Designing a minibinder against a Corynebacterium VapC toxin

The site posed a problem of mixed chemistry: a largely helical surface where valine, isoleucine and leucine side chains, which favor burial, lay among charged groups that need water or a polar partner. The target was a VapC family toxin from a Corynebacterium type II toxin-antitoxin system, and the binder had 92 residues.

Target sequence: MNSSGAVYVDTSALIPLAVSEVHSAWAKQVLDDKDLVSSVIGKVELARVPKRTEEFGAQILGLAAKLSLVGLNSEVVEFAGAIPGFLKALDAIHLGTWLLLRSREFHCDFVTADRQLARAATTVGATVIHPFGSEL

Starting binder: NKLKEKIESRMEDFSQFFEGLELYEDEDGDFYIQVFKDEGIFMDFLIDLFDLDDDFDFDEETLEKVAEVLAILLGDDLKFEPEDGKLKVTLN

Computed backbone of the complex, before any changes:
Amino acid sequence: MNSSGAVYVDTSALIPLAVSEVHSAWAKQVLDDKDLVSSVIGKVELARVPKRTEEFGAQILGLAAKLSLVGLNSEVVEFAGAIPGFLKALDAIHLGTWLLLRSREFHCDFVTADRQLARAATTVGATVIHPFGSEL
Amino acid sequence: NKLKEKIESRMEDFSQFFEGLELYEDEDGDFYIQVFKDEGIFMDFLIDLFDLDDDFDFDEETLEKVAEVLAILLGDDLKFEPEDGKLKVTLN
């Protein structure tokens, strides 16, 4: 087992760890033994996942507690606003946060299960870990 | 005043993200955030997060959603409650 450094994750890559779904095996494999970094908006997104059972609610809270969270500031907003093309605000903030980290010489792969975000991250020069294979 | 200092520090940090939010103090010394609809990333974030129509209004239901977001983003030591079209801010 190789120890890897930190990776940046958006919420689409995290939910499969708590909910059994098509990307769960992928998420477990790619995030195993990684230090997980995300935006503080990931807490908001995770809080909005429907809590179908008390056990599932606890799994979501445990997942949120594992994240190293990067706050929002004017630099994140500037990076997010400058990303070419159309992105939803949530995706733009995630990618803008990764761009801030790179600008500060913190180099990490970008992990997402969102196809449009994976394309945008690739366009801005991230090494992207995604479950789509050559079909991106 | 601890509450005032805390709110002012947090408002400075987040005002650049939250251009549509204005902190003020009323005549009784209570603190409120007035929410204005604008073209900024925070409004786009709310629209995406809550699946709002572009012409939404800040009624009580929408302000409850904003209060939830602010409580998560700004930390558990502040409380946000809808009141008369704005959010009252207190210390938990």

All structures and outcomes here were computed predictions, not laboratory measurements. Each mutant was made from the incumbent, the best design up to that point.

1. L73D changed a leucine in the binder's third helix that rested against target V40 and V44. The variant seemed, by prediction, to bind far less strongly than the incumbent, the starting design. It could not be placed reliably, but burying a carboxylate against valines would presumably be costly.

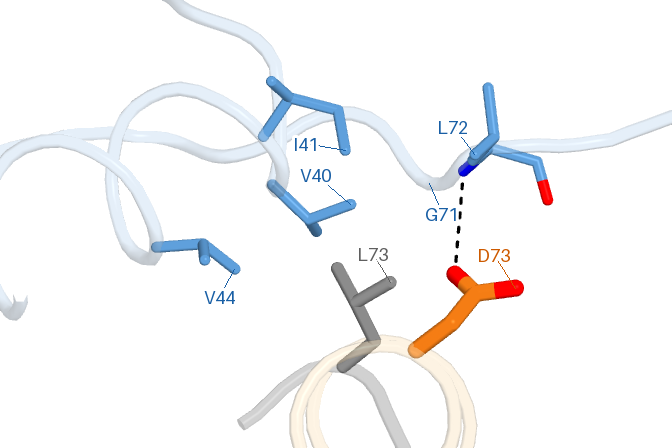
L73D near target V40, I41, V44 and L72, with the old side chain gray, the new one orange and target residues blue. Each close-up shows one of several predicted models, with close polar atoms joined by dashes; the text counts only contacts that most of the models share.

2. V69L enlarged a valine in the same helix that only grazed target V44. The prediction flagged it as probably looser than the incumbent. No dependable binding geometry emerged; the longer side chain may not have fitted.

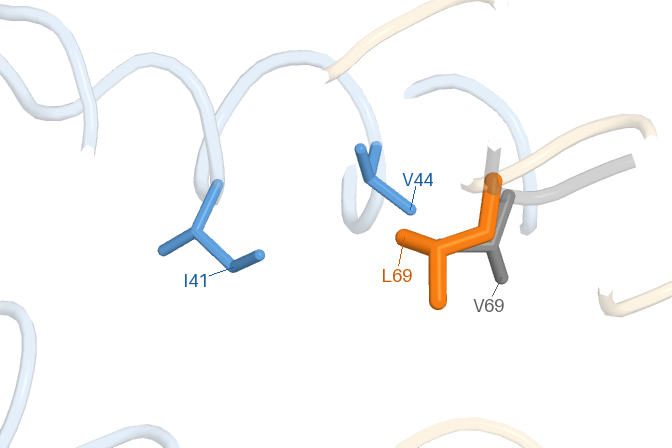
V69L with target I41 and V44.

3. Q16Y replaced a binder loop glutamine lying against target S74. Computationally, this mutant bound unfavorably compared with the incumbent. Its position on the target was uncertain, leaving the cause unexplained.

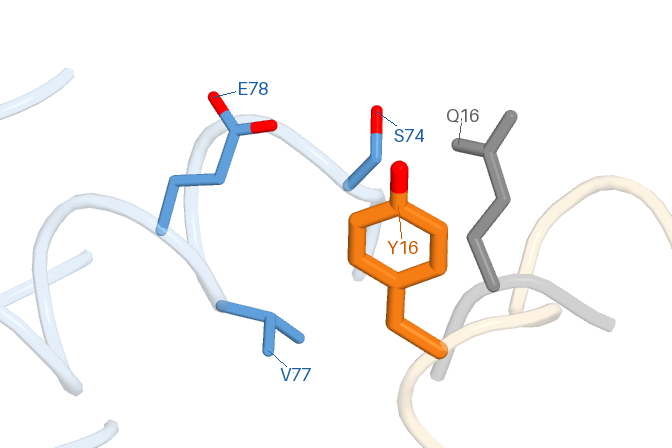
Q16Y with target S74, V77 and E78.

4. D48Y replaced an aspartate in the binder's second helix that met target K88 and L90 and hydrogen-bonded to the backbone of A89. The variant appeared to bind less strongly than the incumbent in the prediction. There was no trustworthy pose, but a tyrosine probably could not reproduce the compact carboxylate's backbone bond.

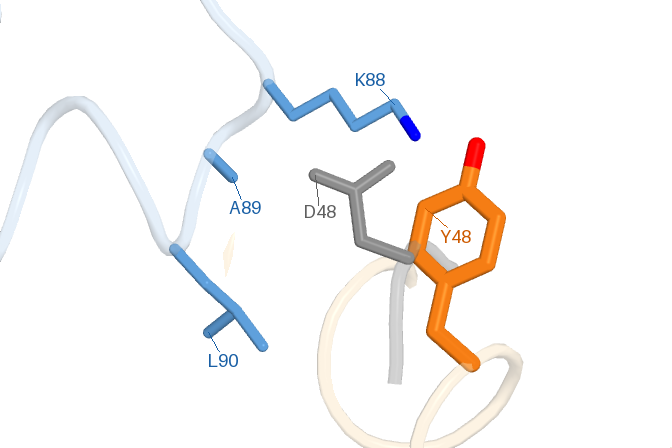
D48Y with target K88, A89 and L90.

5. F50I changed a binder phenylalanine that leaned on target R48. It came out as probably looser than the incumbent in the calculation. The complex was again poorly defined, though an aromatic face plausibly suits arginine better than a branched aliphatic group does.

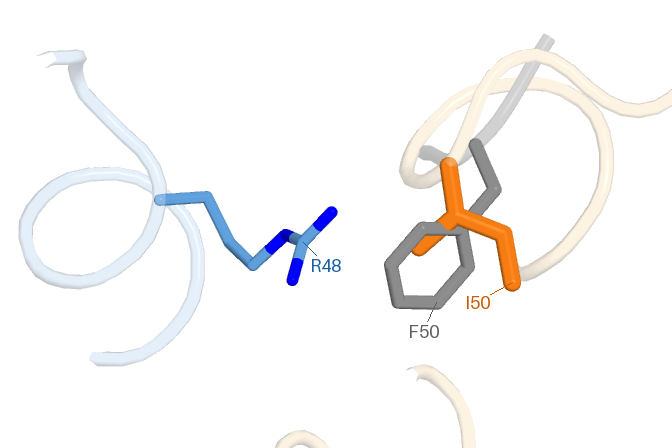
F50I with target R48.

6. F14T altered a residue in the binder's first helix that had no consistent target contact. In the model, the mutant bound more favorably than the incumbent and took its place. The threonine settled against target L72, perhaps because a smaller residue allowed a closer approach, although that contact came and went in later models.

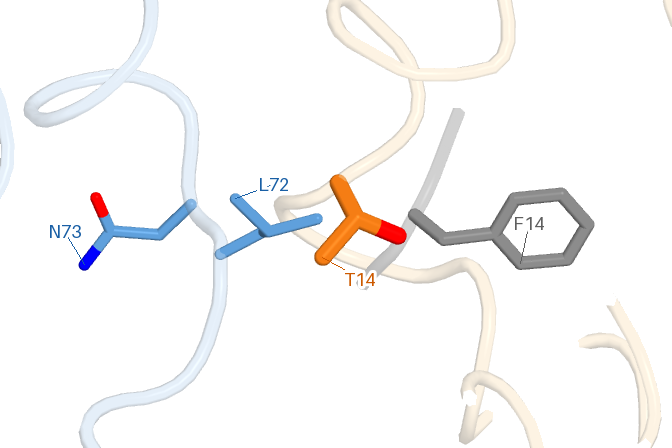
F14T with target L72 and N73.

7. S15G removed the side chain of a binder loop serine, which also lacked a steady contact. Predicted binding appeared stronger than the incumbent's, and the change was kept. The glycine merely brushed target S74, while binder Q16 and I41 lost their hold on target V77, and binder I41 also left target I93. Contacts did not explain the gain; glycine may have permitted a more comfortable backbone conformation.

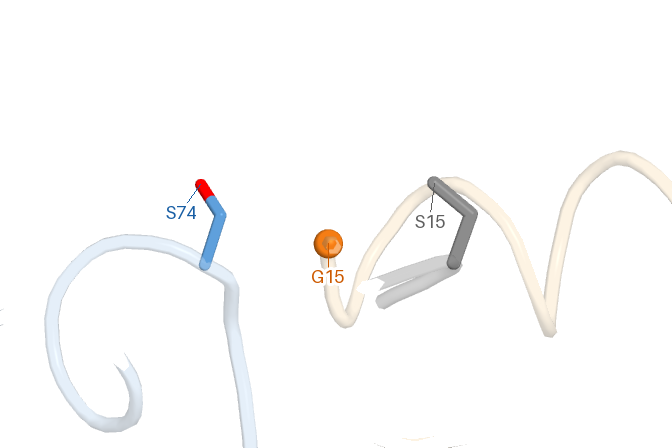
S15G with target S74.

8. I41F enlarged the binder's second-helix isoleucine, by now only just reaching target V77. The prediction marked it as probably tighter than the incumbent, and it was carried forward. The ring lay against target V77, A80, A89 and I93, apparently filling a hydrophobic hollow that isoleucine had left partly empty.

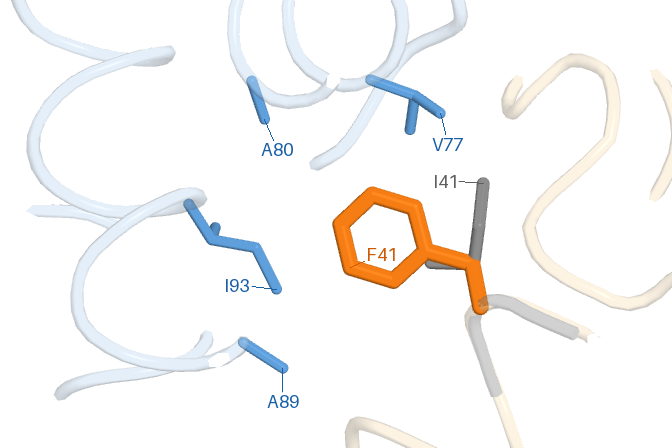
Binder I41F with target V77, A80, A89 and I93.

9. D51E lengthened a binder loop aspartate with no regular target partner. Computationally, the mutant bound comparably to the incumbent, which stayed. The glutamate found no partner either, so the same charge on a longer arm presumably mattered little.

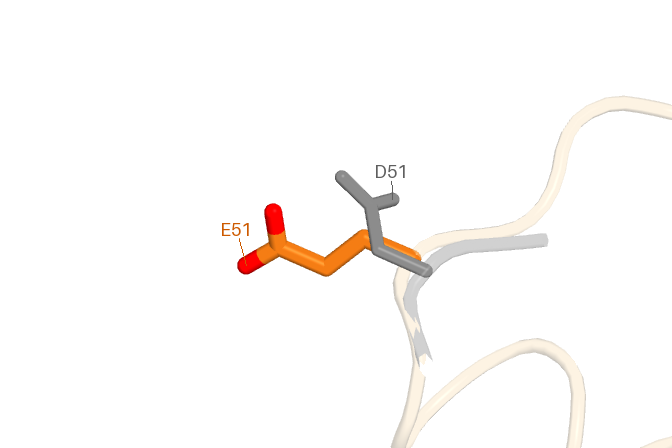
D51E, with no target residue close enough to draw.

10. E68D shortened a glutamate in the binder's third helix that made no lasting target contact. The modelled variant seemed to bind about as strongly as the incumbent and was not adopted. The aspartate likewise stayed clear of the target, consistent with the lack of effect.

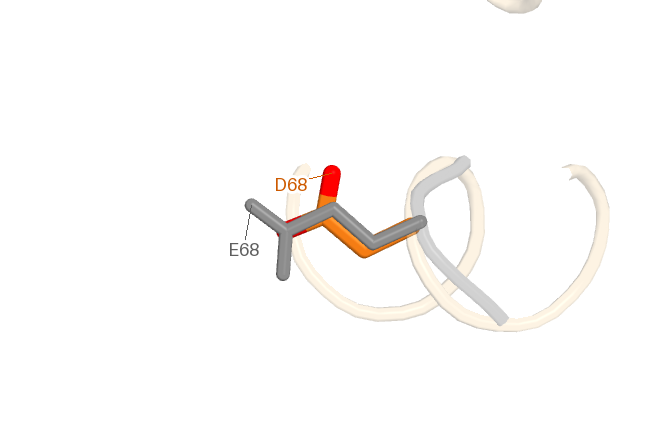
E68D, with no target residue close enough to draw.

11. L73I put an isomer in place of the binder leucine seated on target V40 and V44. It was flagged as probably much looser than the incumbent in the prediction. Isoleucine only skimmed target V44 and L72, and binder V69 came away from V44. Taken with L73D, this suggested that the position needed leucine's shape as well as its hydrophobicity.

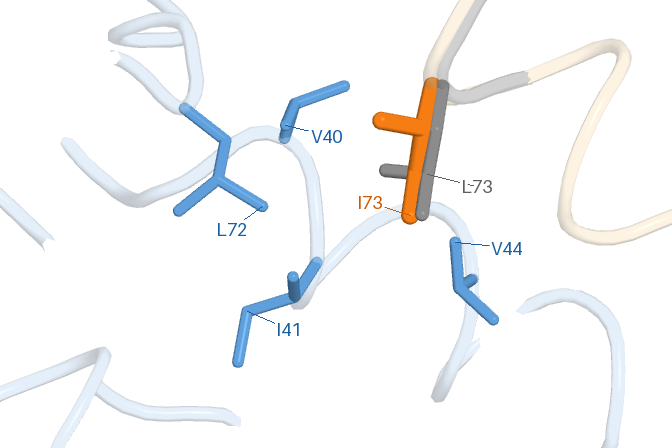
L73I with target V40, I41, V44 and L72.

12. G15A added a methyl group to the binder glycine that brushed target S74. Computed binding compared very unfavorably with the incumbent's. Alanine held no steady contact, and although binder T14 regained target L72, binder F17 lost V77 and binder F45 lost I93. Since serine had also fared worse than glycine, the loop probably had trouble accommodating even a small side chain here.

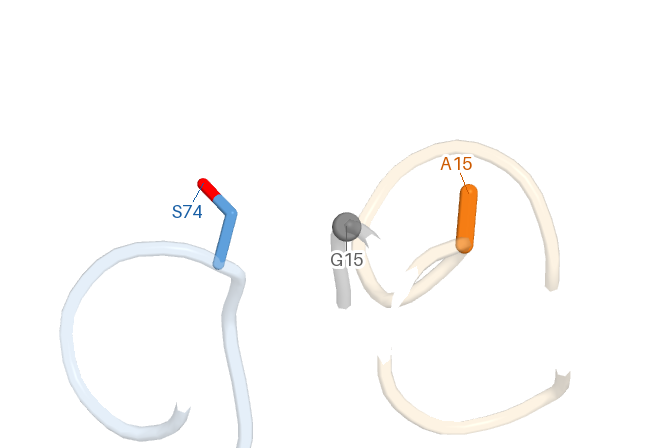
G15A with target S74.

13. E81T changed a glutamate on the binder's third strand that had no stable contact with the target. It appeared from the prediction to bind about as strongly as the incumbent, which was retained. Threonine made no steady contact either, suggesting a position outside the interface.

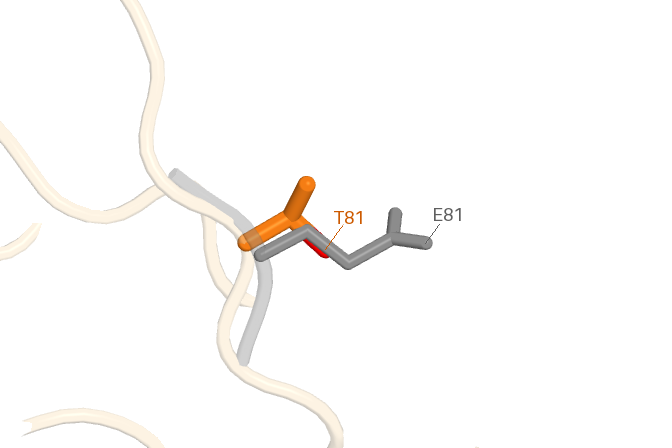
E81T, with no target residue close enough to draw.

14. F45L reduced a phenylalanine in the binder's second helix that sat on target I41, L90 and I93. The calculation rated it probably looser than the incumbent. Leucine kept target I41 and L90 but fell short of I93. New contacts of binder T14, F17 and L73 with target L72, I93 and I41, respectively, apparently did not make up for the missing ring.

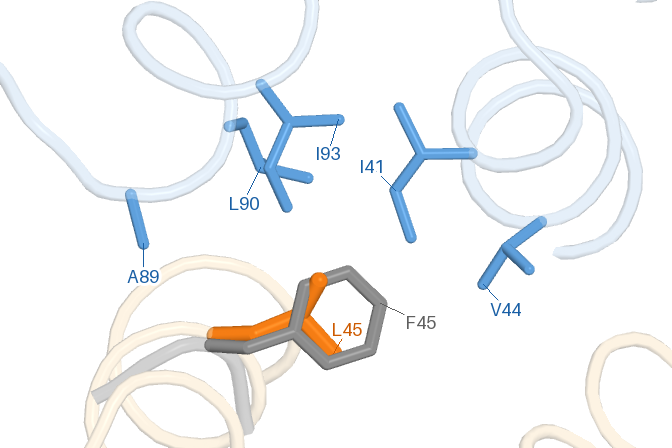
F45L with target I41, V44, A89, L90 and I93.

15. K65D reversed the charge of a lysine in the binder's third helix that stood near the likewise positive target R48. Computationally, the mutant bound more favorably and became the incumbent. The aspartate formed salt bridges with target R48 and K51, and binder E68 now paired with K51 too. Exchanging repulsion for attraction was the likely reason.

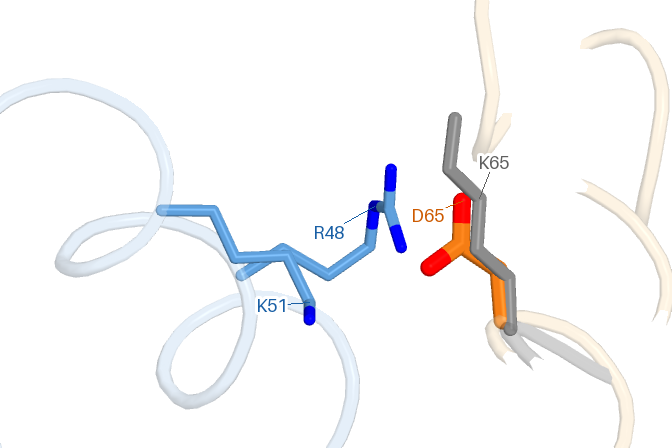
K65D with target R48 and K51.

16. V69Q introduced an amide where the binder's valine now rested on target V44. Predicted binding seemed far weaker than the incumbent's. Glutamine still lay against V44, but binder F41 lost target A89. With V69L in mind, a longer side chain here may have disturbed the binder's seating, with polarity an added burden beside a valine.

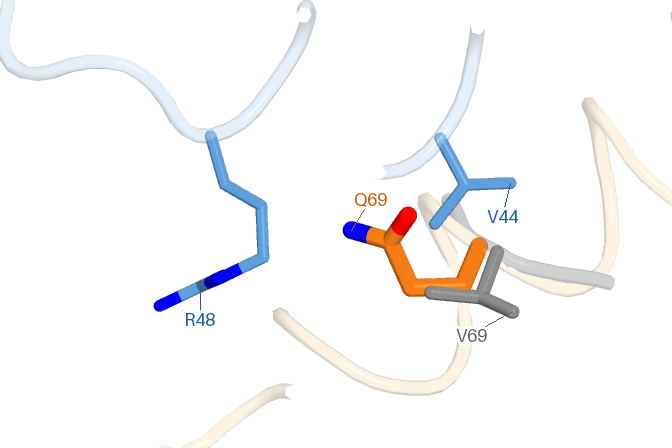
V69Q with target V44 and R48.

The best design overall was mutant 15, carrying F14T, S15G, I41F and K65D. It had a confidently modelled interface and was predicted to bind far better than the starting design.

Final binder: NKLKEKIESRMEDTGQFFEGLELYEDEDGDFYIQVFKDEGFFMDFLIDLFDLDDDFDFDEETLEDVAEVLAILLGDDLKFEPEDGKLKVTLN

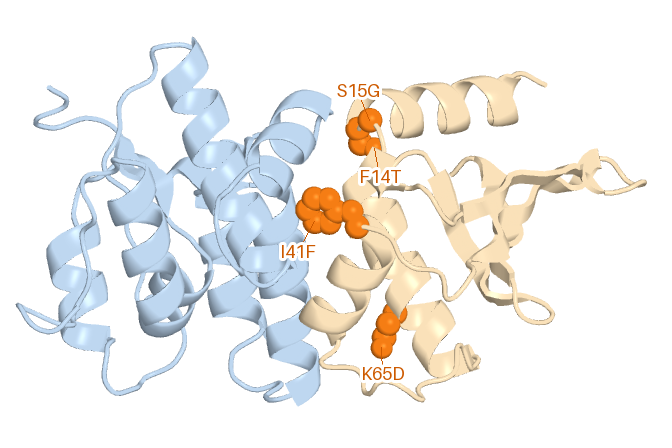
The final complex, with the target pale blue, the binder pale orange and side chains that differ from the start as orange spheres.

For this target, the predictions favored closely fitted hydrophobic side chains bordered by acids. Phenylalanines at binder 41 and 45 covered target I41, V77, A80, A89, L90 and I93, and smaller aliphatic residues did worse at both positions. Around target V40 and V44, the preference was for leucine at binder 73 and compact valine at 69. Binder F17, L49 and I72 also contributed contacts but were never varied.

At the polar margins, the predictions favored aspartate at binder 48 for the backbone of target A89 and L90, phenylalanine at 50 against target R48, and aspartate at 65 to face target R48 and K51, supported by binder E68. Near target L72 and S74, where binder D13 made a backbone hydrogen bond, they preferred threonine at 14 and glycine at 15. They argued against a positive charge at binder 65, longer side chains at 69, aspartate or isoleucine at 73, tyrosine at 16 or 48, and even a small side chain at 15.